Target, a MOSC domain-containing protein from Cystobacterineae: MDTPSGTIRALLLAQERGTPMKRVPEAQAVEGRGFVGDRHGKKKPNGKRQLLLLDASSSEALRLSVGELKENVVLSGVPLESLPAGQRLALGGEVVVELTEPCVPCSKLERLRPGLLKESWGQRGQLARVLRGGTVREGDEVRLLDVNPDAPRPIRPKLP

Starting binder, an 84-residue minibinder: SKLVELQEKIFLNQTREAIAYLIQAVLDAAREIEENDLSEEEKEAILKDLRRERLSTFESMKNYYEDYKENVEEIEEEEKKEKQ

Co-folded model of the target and the binder:
């Protein structure tokens, strides 16, 4: 089977609200929480929104720098925006995540560039939860795993 | 402000879609149970799935409201910094 395998292009941590993301060469994922040192991991455990994954092509299409969409993982080589909720991904040799729902753009994107809210709709990234923790590094392989048949259907709101 | 109004519309669209989804899930479960001669085990499986969907949808709606509040705070704070 010619299943694509992808590559992790960047890893980033959100340390404080309203500050730039910190790019790191490796990150520690914790089951049920996300990345160590990321502010999302301080929220309620086992939520749907532990990590934000972004296709590198989305940043390029939107003409944004790595981290400007507050993503934790930039990857390429898999069709991220077309993957269903429940899709599991291996990130390197240890970490497994499960996609939960698409990230919905915030109106603050209009401050970066007029029209960006509309441009980003449908390519703003995918949220995920960590199923198995471990270390993930820039350059690690991304592999598609099985799809969880019991994953709840994501809510897909229309552009206002 | 214009950005706050857009953020409110995004929140309302998210919430409306979540409510519509949950209503449809309940109606589908009810129809399946009423129109078929299901064993008690089969009924229990349907109701278990519905509970899972309900809990997940309520979590989503809580997240939408929390996002709305946080985003509006950030928008208003940034707009204050831009005033001179």
């Amino acid at each position: 089977m010619d299943t694509p395998s992808g590559t992790i292009r960047a890893l980033l941590l959100a340390q404080e609200r309203g500050t730039p993301m910190k790019r790191v060469p490796e990150a520690q994922a914790v089951e049920g929480r996300g990345f160590v040192g990321d502010r999302h991991g301080k929220k309620k455990p086992n939520g749907k929104r532990q990590l934000l994954l972004l296709d590198a092509s989305s940043s390029e299409a939107l003409r944004l720098s790595v981290g400007e969409l507050k993503e934790n993982v930039v990857l390429s080589g898999v069709p991220l925006e077309s993957l269903p909720a429940g899709q599991r991904l291996a990130l390197g040799g240890e970490v497994v995540v499960e996609l939960t729902e698409p990230c919905v753009p915030c109106s603050k994107l209009e401050r970066l560039r007029p029209g960006l809210l509309k441009e980003s709709w449908g390519q703003r990234g995918q949220l995920a939860r960590v199923l198995r923790g471990g270390t993930v590094r820039e350059g690690d392989e991304v592999r598609l795993l099985d799809v969880n048949p019991d994953a709840p259907r994501p809510i897909r709101p229309k552009l206002p | 402000s214009k950005l706050v109004e857009l953020q409110e519309k995004i929140f309302l669209n998210q919430t409306r879609e979540a409510i519509a989804y949950l209503i449809q899930a309940v109606l589908d479960a009810a129809r399946e149970i009423e129109e078929n001669d299901l064993s008690e085990e089969e009924k229990e499986a349907i109701l278990k799935d519905l509970r899972r969907e309900r809990l997940s949808t309520f979590e989503s709606m809580k997240n939408y409201y929390e996002d709305y509040k946080e985003n509006v705070e950030e928008i208003e704070e940034e707009e204050k910094k831009e005033k001179q």

The binder lays two helices across a site made largely of loops. Helix 1 meets the target around S107, L117 and W121 and follows its tail from R153 to P160. Helix 2 runs from target P152 past the basic residues K48, R49, R17, K108 and R111. Mutations always refer to the binder. All structures and binding effects here are model predictions, and experiments might show otherwise.

## Round 1: N13S

Binder N13, in helix 1, hydrogen-bonds to the backbone of target K158. Suppose N13S is introduced. What happens to predicted binding?

Result: Probably little change. Serine makes the same hydrogen bond, so the shorter side chain seems sufficient. The starting design stays.

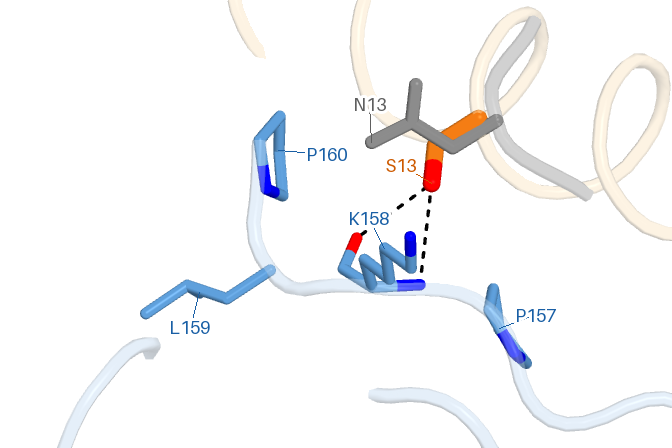
N13S beside target K158 and P160, with the old side chain gray, the new one orange and target residues blue. The close-ups each come from a single predicted structure, whose polar contacts are dashed; only those that persist from model to model count as bonds in the text.

## Round 2: E53D, S60T, E70K

In helix 2, E53 rests on target P152, S60 hydrogen-bonds to target K48, and E70 forms salt bridges with target R17 and R39. Are E53D, S60T and E70K together likely to reinforce the interaction?

Result: No, they likely undermine it. D53 pairs with target R153, and T60 keeps its bond while reaching target I155. K70, however, loses the salt bridges and sits near the like-charged target K43. That charge reversal is a plausible cause, though it is not isolated.

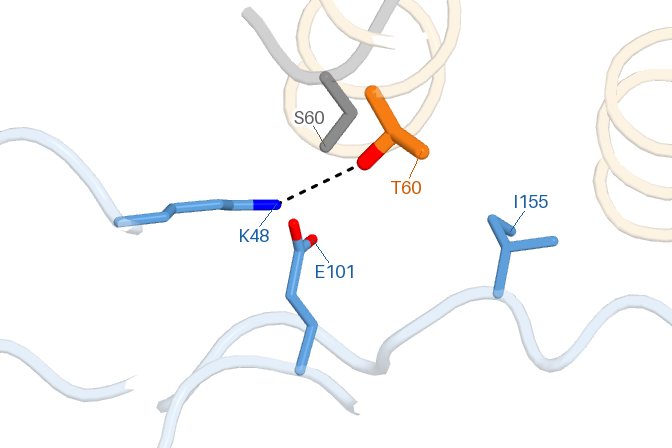
S60T with target K48, E101 and I155.

## Round 3: S56R

Binder S56, in helix 2, lies against target P152 and hydrogen-bonds to target K48 through both backbone and side chain. Does S56R give better predicted affinity than the best design so far?

Result: No, poorer predicted affinity. Arginine gives up those contacts and only grazes target D150, while binder S60 also loses its bond to K48. A long, positive side chain probably fits badly in this close approach to a lysine.

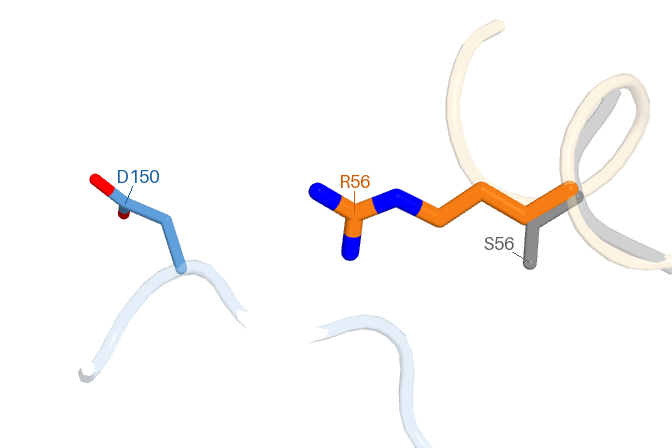
S56R near target D150, with the old binder overlaid on the new pose.

## Round 4: S56Q, E79W, E82Q

Binder S56 holds target K48 and P152. Near the end of helix 2, E79 brushes target R111 and E82 forms a salt bridge with it. Suppose someone swaps in S56Q, E79W and E82Q. Is that an upgrade for predicted binding?

Result: No, a large predicted downgrade. The binder cannot be placed reliably, so its new contacts are unknown. Enlarging S56 is again a suspect, but the other mutations may contribute.

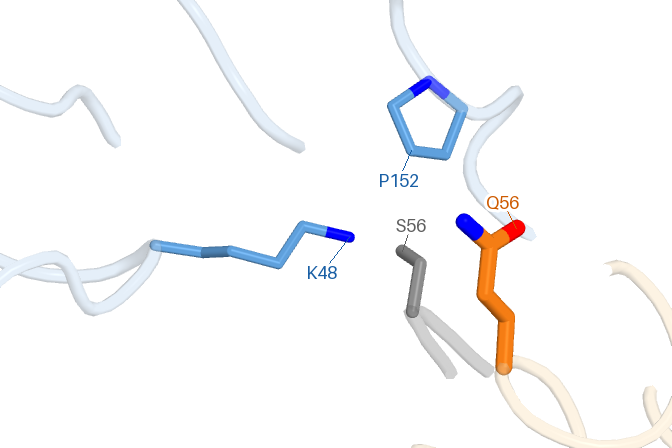
S56Q with target K48 and P152.

## Round 5: D28E

Binder D28, in helix 1, has no lasting contact with the target. Is it correct to expect the D28E variant to outperform the best design so far?

Result: Incorrect; predicted performance is on par. Glutamate keeps the charge and adds length but finds no steady partner either. The mutation is not kept.

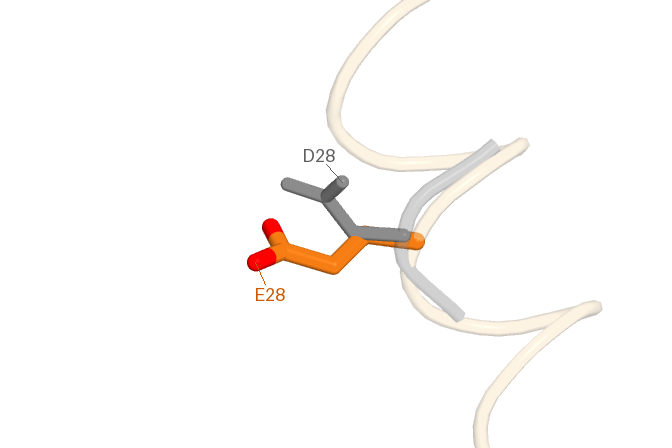
D28E, with no target residue close enough to be drawn.

## Round 6: K9N

Binder K9, in helix 1, leans on target P160. Suppose K9N is introduced. How does modelled binding respond?

Result: It probably weakens. Asparagine still touches P160, while across the interface target R17 trades its salt bridge with binder E70 for one with E77. Lysine may cover proline better or suit the helix better, but the contacts give no clear explanation.

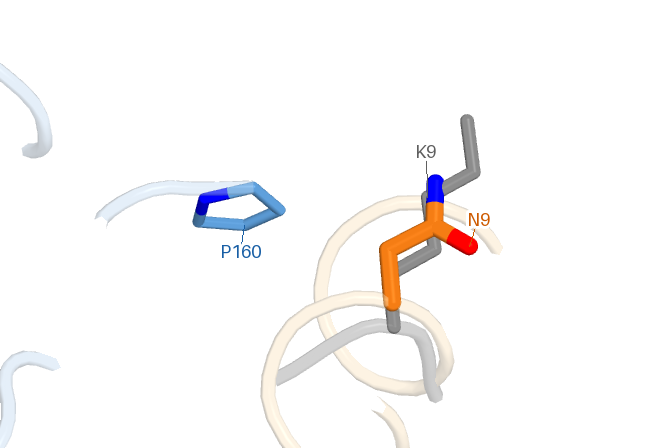
K9N beside target P160.

## Round 7: N63D

Binder N63, in helix 2, sits against target R49. Is N63D likely to strengthen the interaction?

Result: No, it likely leaves it as is. Aspartate touches R49 without forming a salt bridge, and binder E70 loses its bridge to target R17. A nearby opposite charge is apparently not enough, and N63 stays.

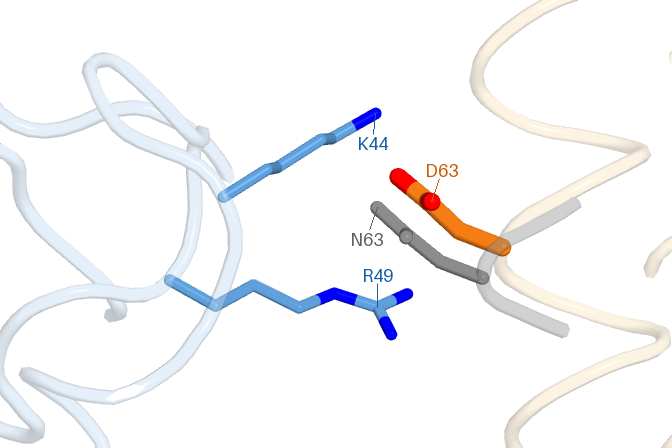
N63D with target K44 and R49.

## Round 8: I10M

Binder I10, in helix 1, nestles among target L117, W121 and P160. Does I10M offer better computed affinity than the best design so far?

Result: No, the computed affinity is poorer. Methionine keeps L117 and P160 and touches target S107, but loses W121. Branched isoleucine probably fills this hydrophobic patch better than a flexible, unbranched chain.

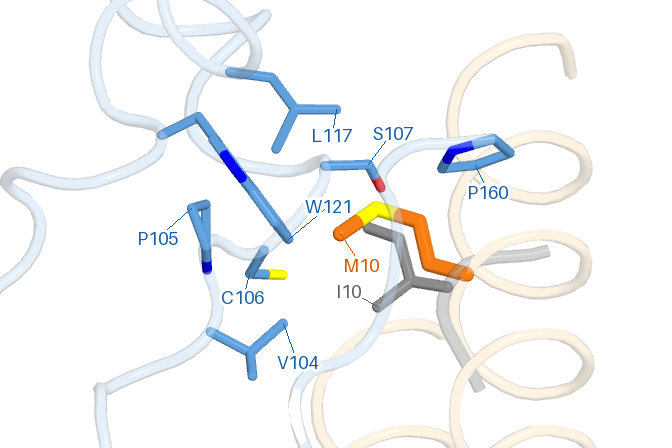
I10M with target S107, L117, W121 and P160.

## Round 9: A25T, D28S, K43I

Binder A25 and D28 in helix 1 and K43 in helix 2 make no steady contact with the target. Suppose someone swaps in A25T, D28S and K43I. Is that a predicted upgrade?

Result: No, more of a wash in the prediction. None of the new side chains engages the target, which probably explains the tie. None is kept.

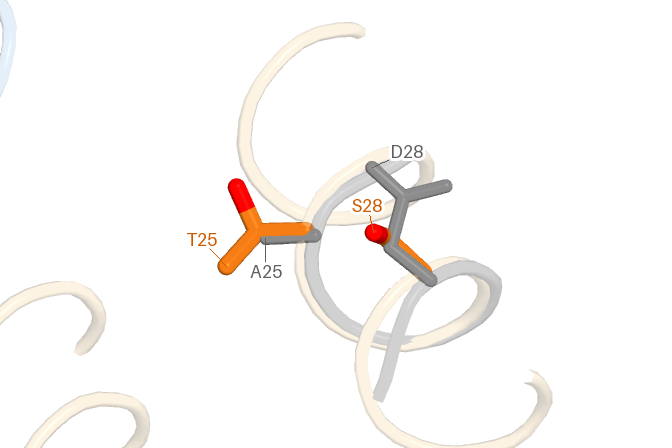
A25T and D28S, with no target residue near enough to be drawn.

## Round 10: I75L

Binder I75, late in helix 2, touches target K108. Is it correct that I75L is predicted to bind better than the best design so far?

Result: Incorrect; the two are predicted to be on par. Leucine keeps K108 and also reaches target R111, while binder E70 loses its bridge to target R17. Either hydrophobic shape seems to suit these long side chains, and I75 stays.

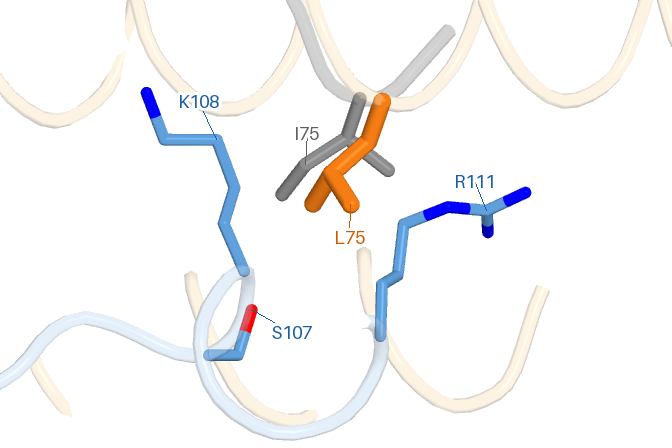
I75L with target K108 and R111.

## Round 11: A18L

Binder A18, in helix 1, contacts target I155. Suppose A18L is introduced. What happens to computed binding?

Result: It probably weakens. Leucine still meets I155, but in helix 2, E53 loses target P152 and S56 loses its backbone bond to target K48. The extra bulk may push the neighboring helix out of position.

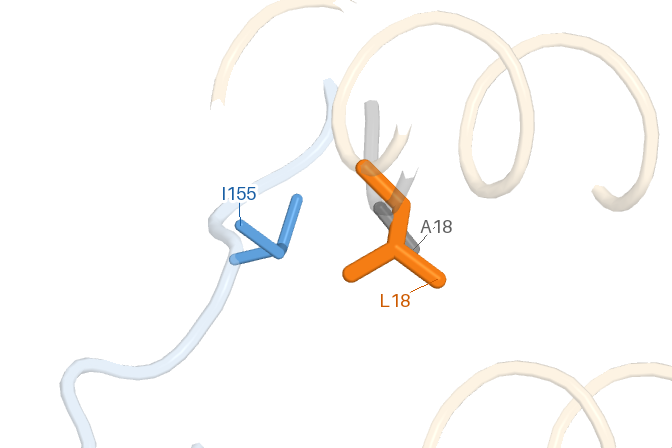
A18L beside target I155.

## Round 12: Y21L, D28E, S60T

Binder Y21, in helix 1, covers target R153 and I155. D28 has no steady partner, and S60 hydrogen-bonds to target K48. Are Y21L, D28E and S60T together likely to reinforce the interaction?

Result: Yes, they likely reinforce it, and all three are carried forward. L21 keeps tyrosine's contacts, E28 forms a salt bridge with R153, and T60 adds a hydrogen bond to target E101 and contact with I155. Binder E53 now bonds to both the backbone and side chain of R153. Since D28E alone was neutral, the smaller residue at 21 may help the acids reach this arginine, but no single mutation can be credited.

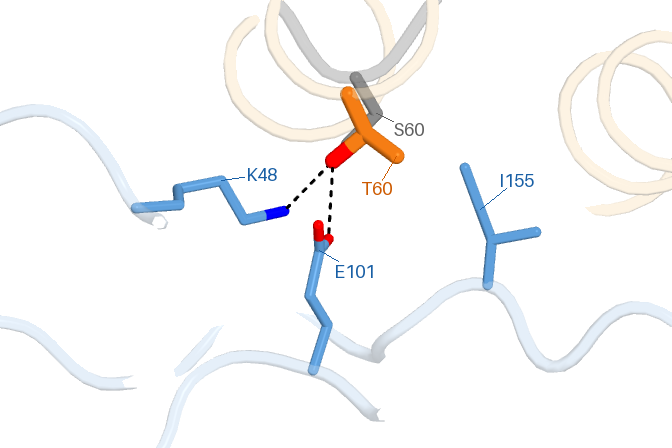
S60T among target K48, E101 and I155.

## Round 13: N13D, D67Y, E82L

Binder N13 bonds to the backbone of target K158. In helix 2, D67 and E82 form salt bridges with target R49 and R111, respectively. Do N13D, D67Y and E82L give better predicted affinity than the best design so far?

Result: No, far poorer predicted affinity. Y67 touches target V104 and hydrogen-bonds to the backbone of V104 and C106, but D13 only skims target P160 and L82 has no steady partner. The original polar links vanish, as does the bridge from binder E28 to target R153. These losses probably outweigh tyrosine's gains, though their shares are unknown.

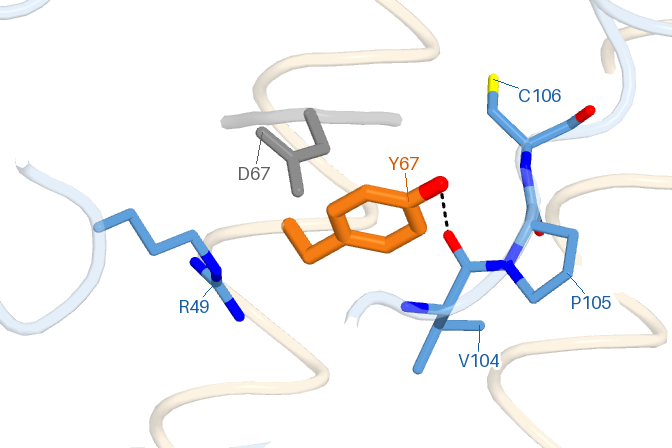
D67Y with target R49, V104 and C106.

## Round 14: A25T

In the best design so far, A25 in helix 1 lightly brushes target R153. Suppose someone swaps in A25T. Is that an upgrade for modelled binding?

Result: Yes, a predicted upgrade, and it is kept. Threonine hydrogen-bonds to R153, although binder E53 loses its salt bridge there. T25 found no partner in round 9, so the mutations of round 12 may have brought the arginine within reach of its hydroxyl.

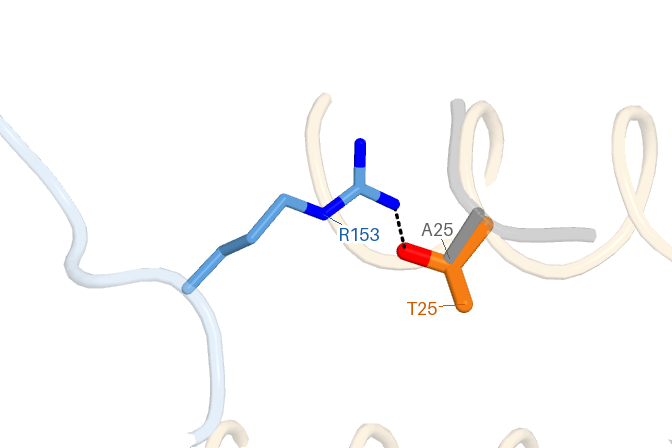
A25T beside target R153.

## Round 15: N13S

Binder N13 now touches target P160 as well as bonding to the backbone of target K158. Is it correct to expect N13S to outperform the best design so far?

Result: Correct; it is predicted to outperform it and is carried forward. Serine keeps the bond and lets go of P160. Binder E17 gains a salt bridge to K158, and binder Q14 and L21 gain contact with target V104 and I155, respectively. The smaller residue may let helix 1 settle closer. The tie in round 1 suggests that this benefit depends on the intervening mutations.

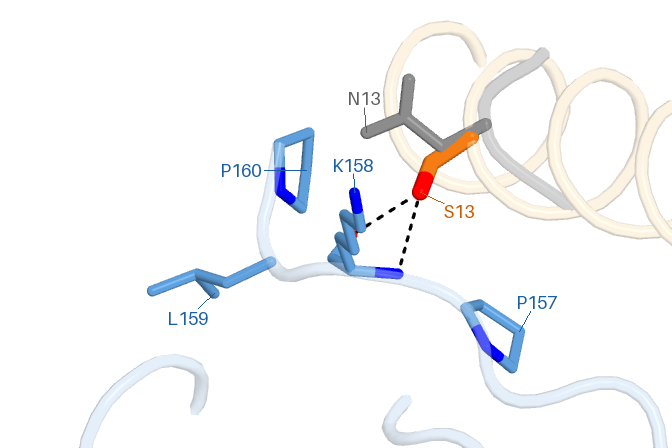
N13S with target K158 and P160.

## Round 16: A18G, E53Q, K83A

Binder A18 touches target I155. E53 rests on target P152 and bonds to the backbone of target R153, while K83, at the end of helix 2, has no steady contact. Suppose A18G, E53Q and K83A are introduced. What happens to predicted binding?

Result: It likely improves, and all three are kept. Q53 preserves glutamate's contacts and also lies against R153, suggesting that charge is unnecessary here. G18 hardly touches I155, and A83 stays clear of the target. Less bulk at 18 would agree with round 11, but the contributions cannot be separated.

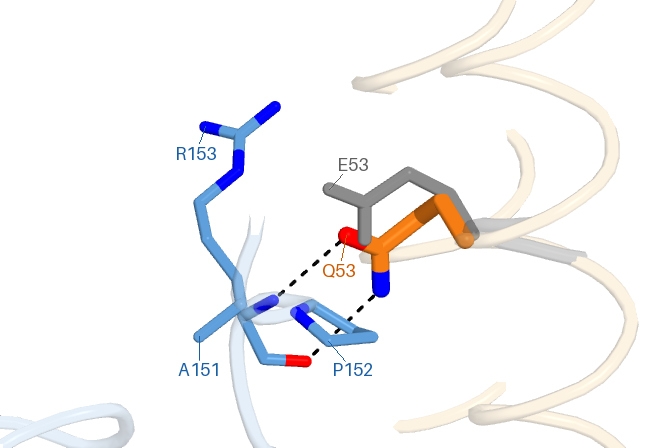
E53Q with target P152 and R153.

## Round 17: Q14F, T57F, E74W

Binder Q14, in helix 1, contacts target P157. In helix 2, T57 touches target I155, and E74 forms salt bridges with target R17 and K108. Are Q14F, T57F and E74W likely to reinforce the interaction?

Result: No, they likely undermine it. F14 spreads over target V104, I155 and P157, F57 stays on I155, and W74 lies along target K108 and R111 without the salt bridges. Binder I10 loses target C106 and S107. Lost charge pairing or crowding could each be responsible, and the mutations are dropped.

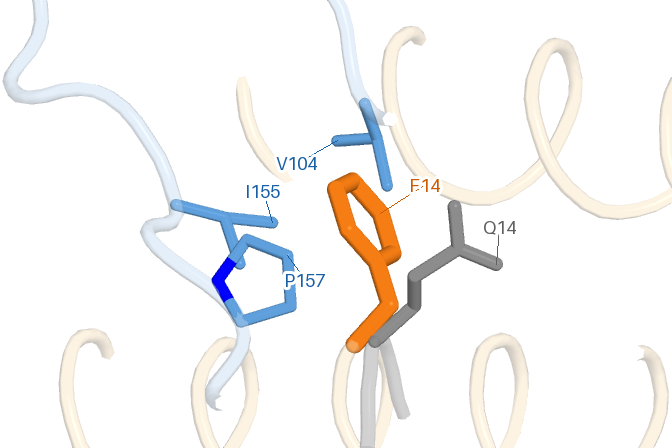
Q14F with target V104, I155 and P157.

## The final design

The best design overall comes from round 16 and carries N13S, A18G, Y21L, A25T, D28E, E53Q, S60T and K83A. It is predicted to bind far better than the start, with a confidently modelled interface.

Final sequence: SKLVELQEKIFLSQTREGIALLIQTVLEAAREIEENDLSEEEKEAILKDLRRQRLSTFETMKNYYEDYKENVEEIEEEEKKEAQ

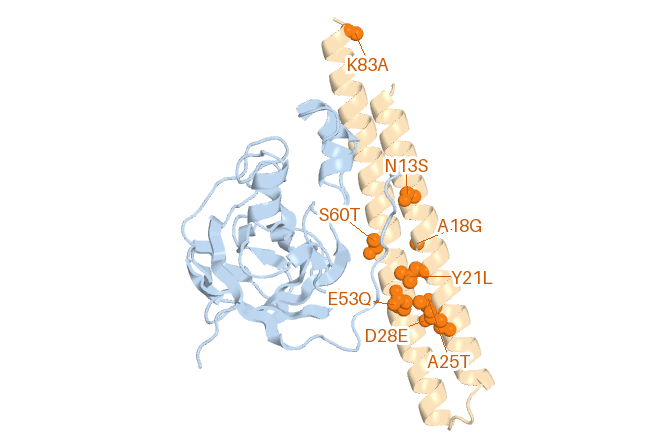
The final complex, with the target pale blue, the binder pale orange and side chains that differ from the start as orange spheres.

## What this target wants

Along helix 1, the predictions favor branched, hydrophobic I10 against target L117, W121 and P160, with K9 retained beside it. Binder L3 and Q7 hydrogen-bond to target S107. Position 13 suits a small hydrogen-bond donor for the backbone of target K158, whose side chain pairs with binder E17.

Around target R153 and I155, they favor a combination: a small residue at 18, leucine at 21, threonine at 25, glutamate at 28 and glutamine at 53. These appear to depend on context, and the hydrogen bond from T25 is not evident in the final model.

Along helix 2, they favor small hydroxyl-bearing S56 and T60 at target K48, and acidic D67, E70 and E74 facing target R49, R17 and K108.

The predictions argue against bulk at 18 or 56, methionine at 10 and asparagine at 9. Replacing the acids at 67, 70 or 74 also accompanied poorer predicted binding, though always alongside other mutations. Close fit and paired charges fare better in these models than added aromatic surface.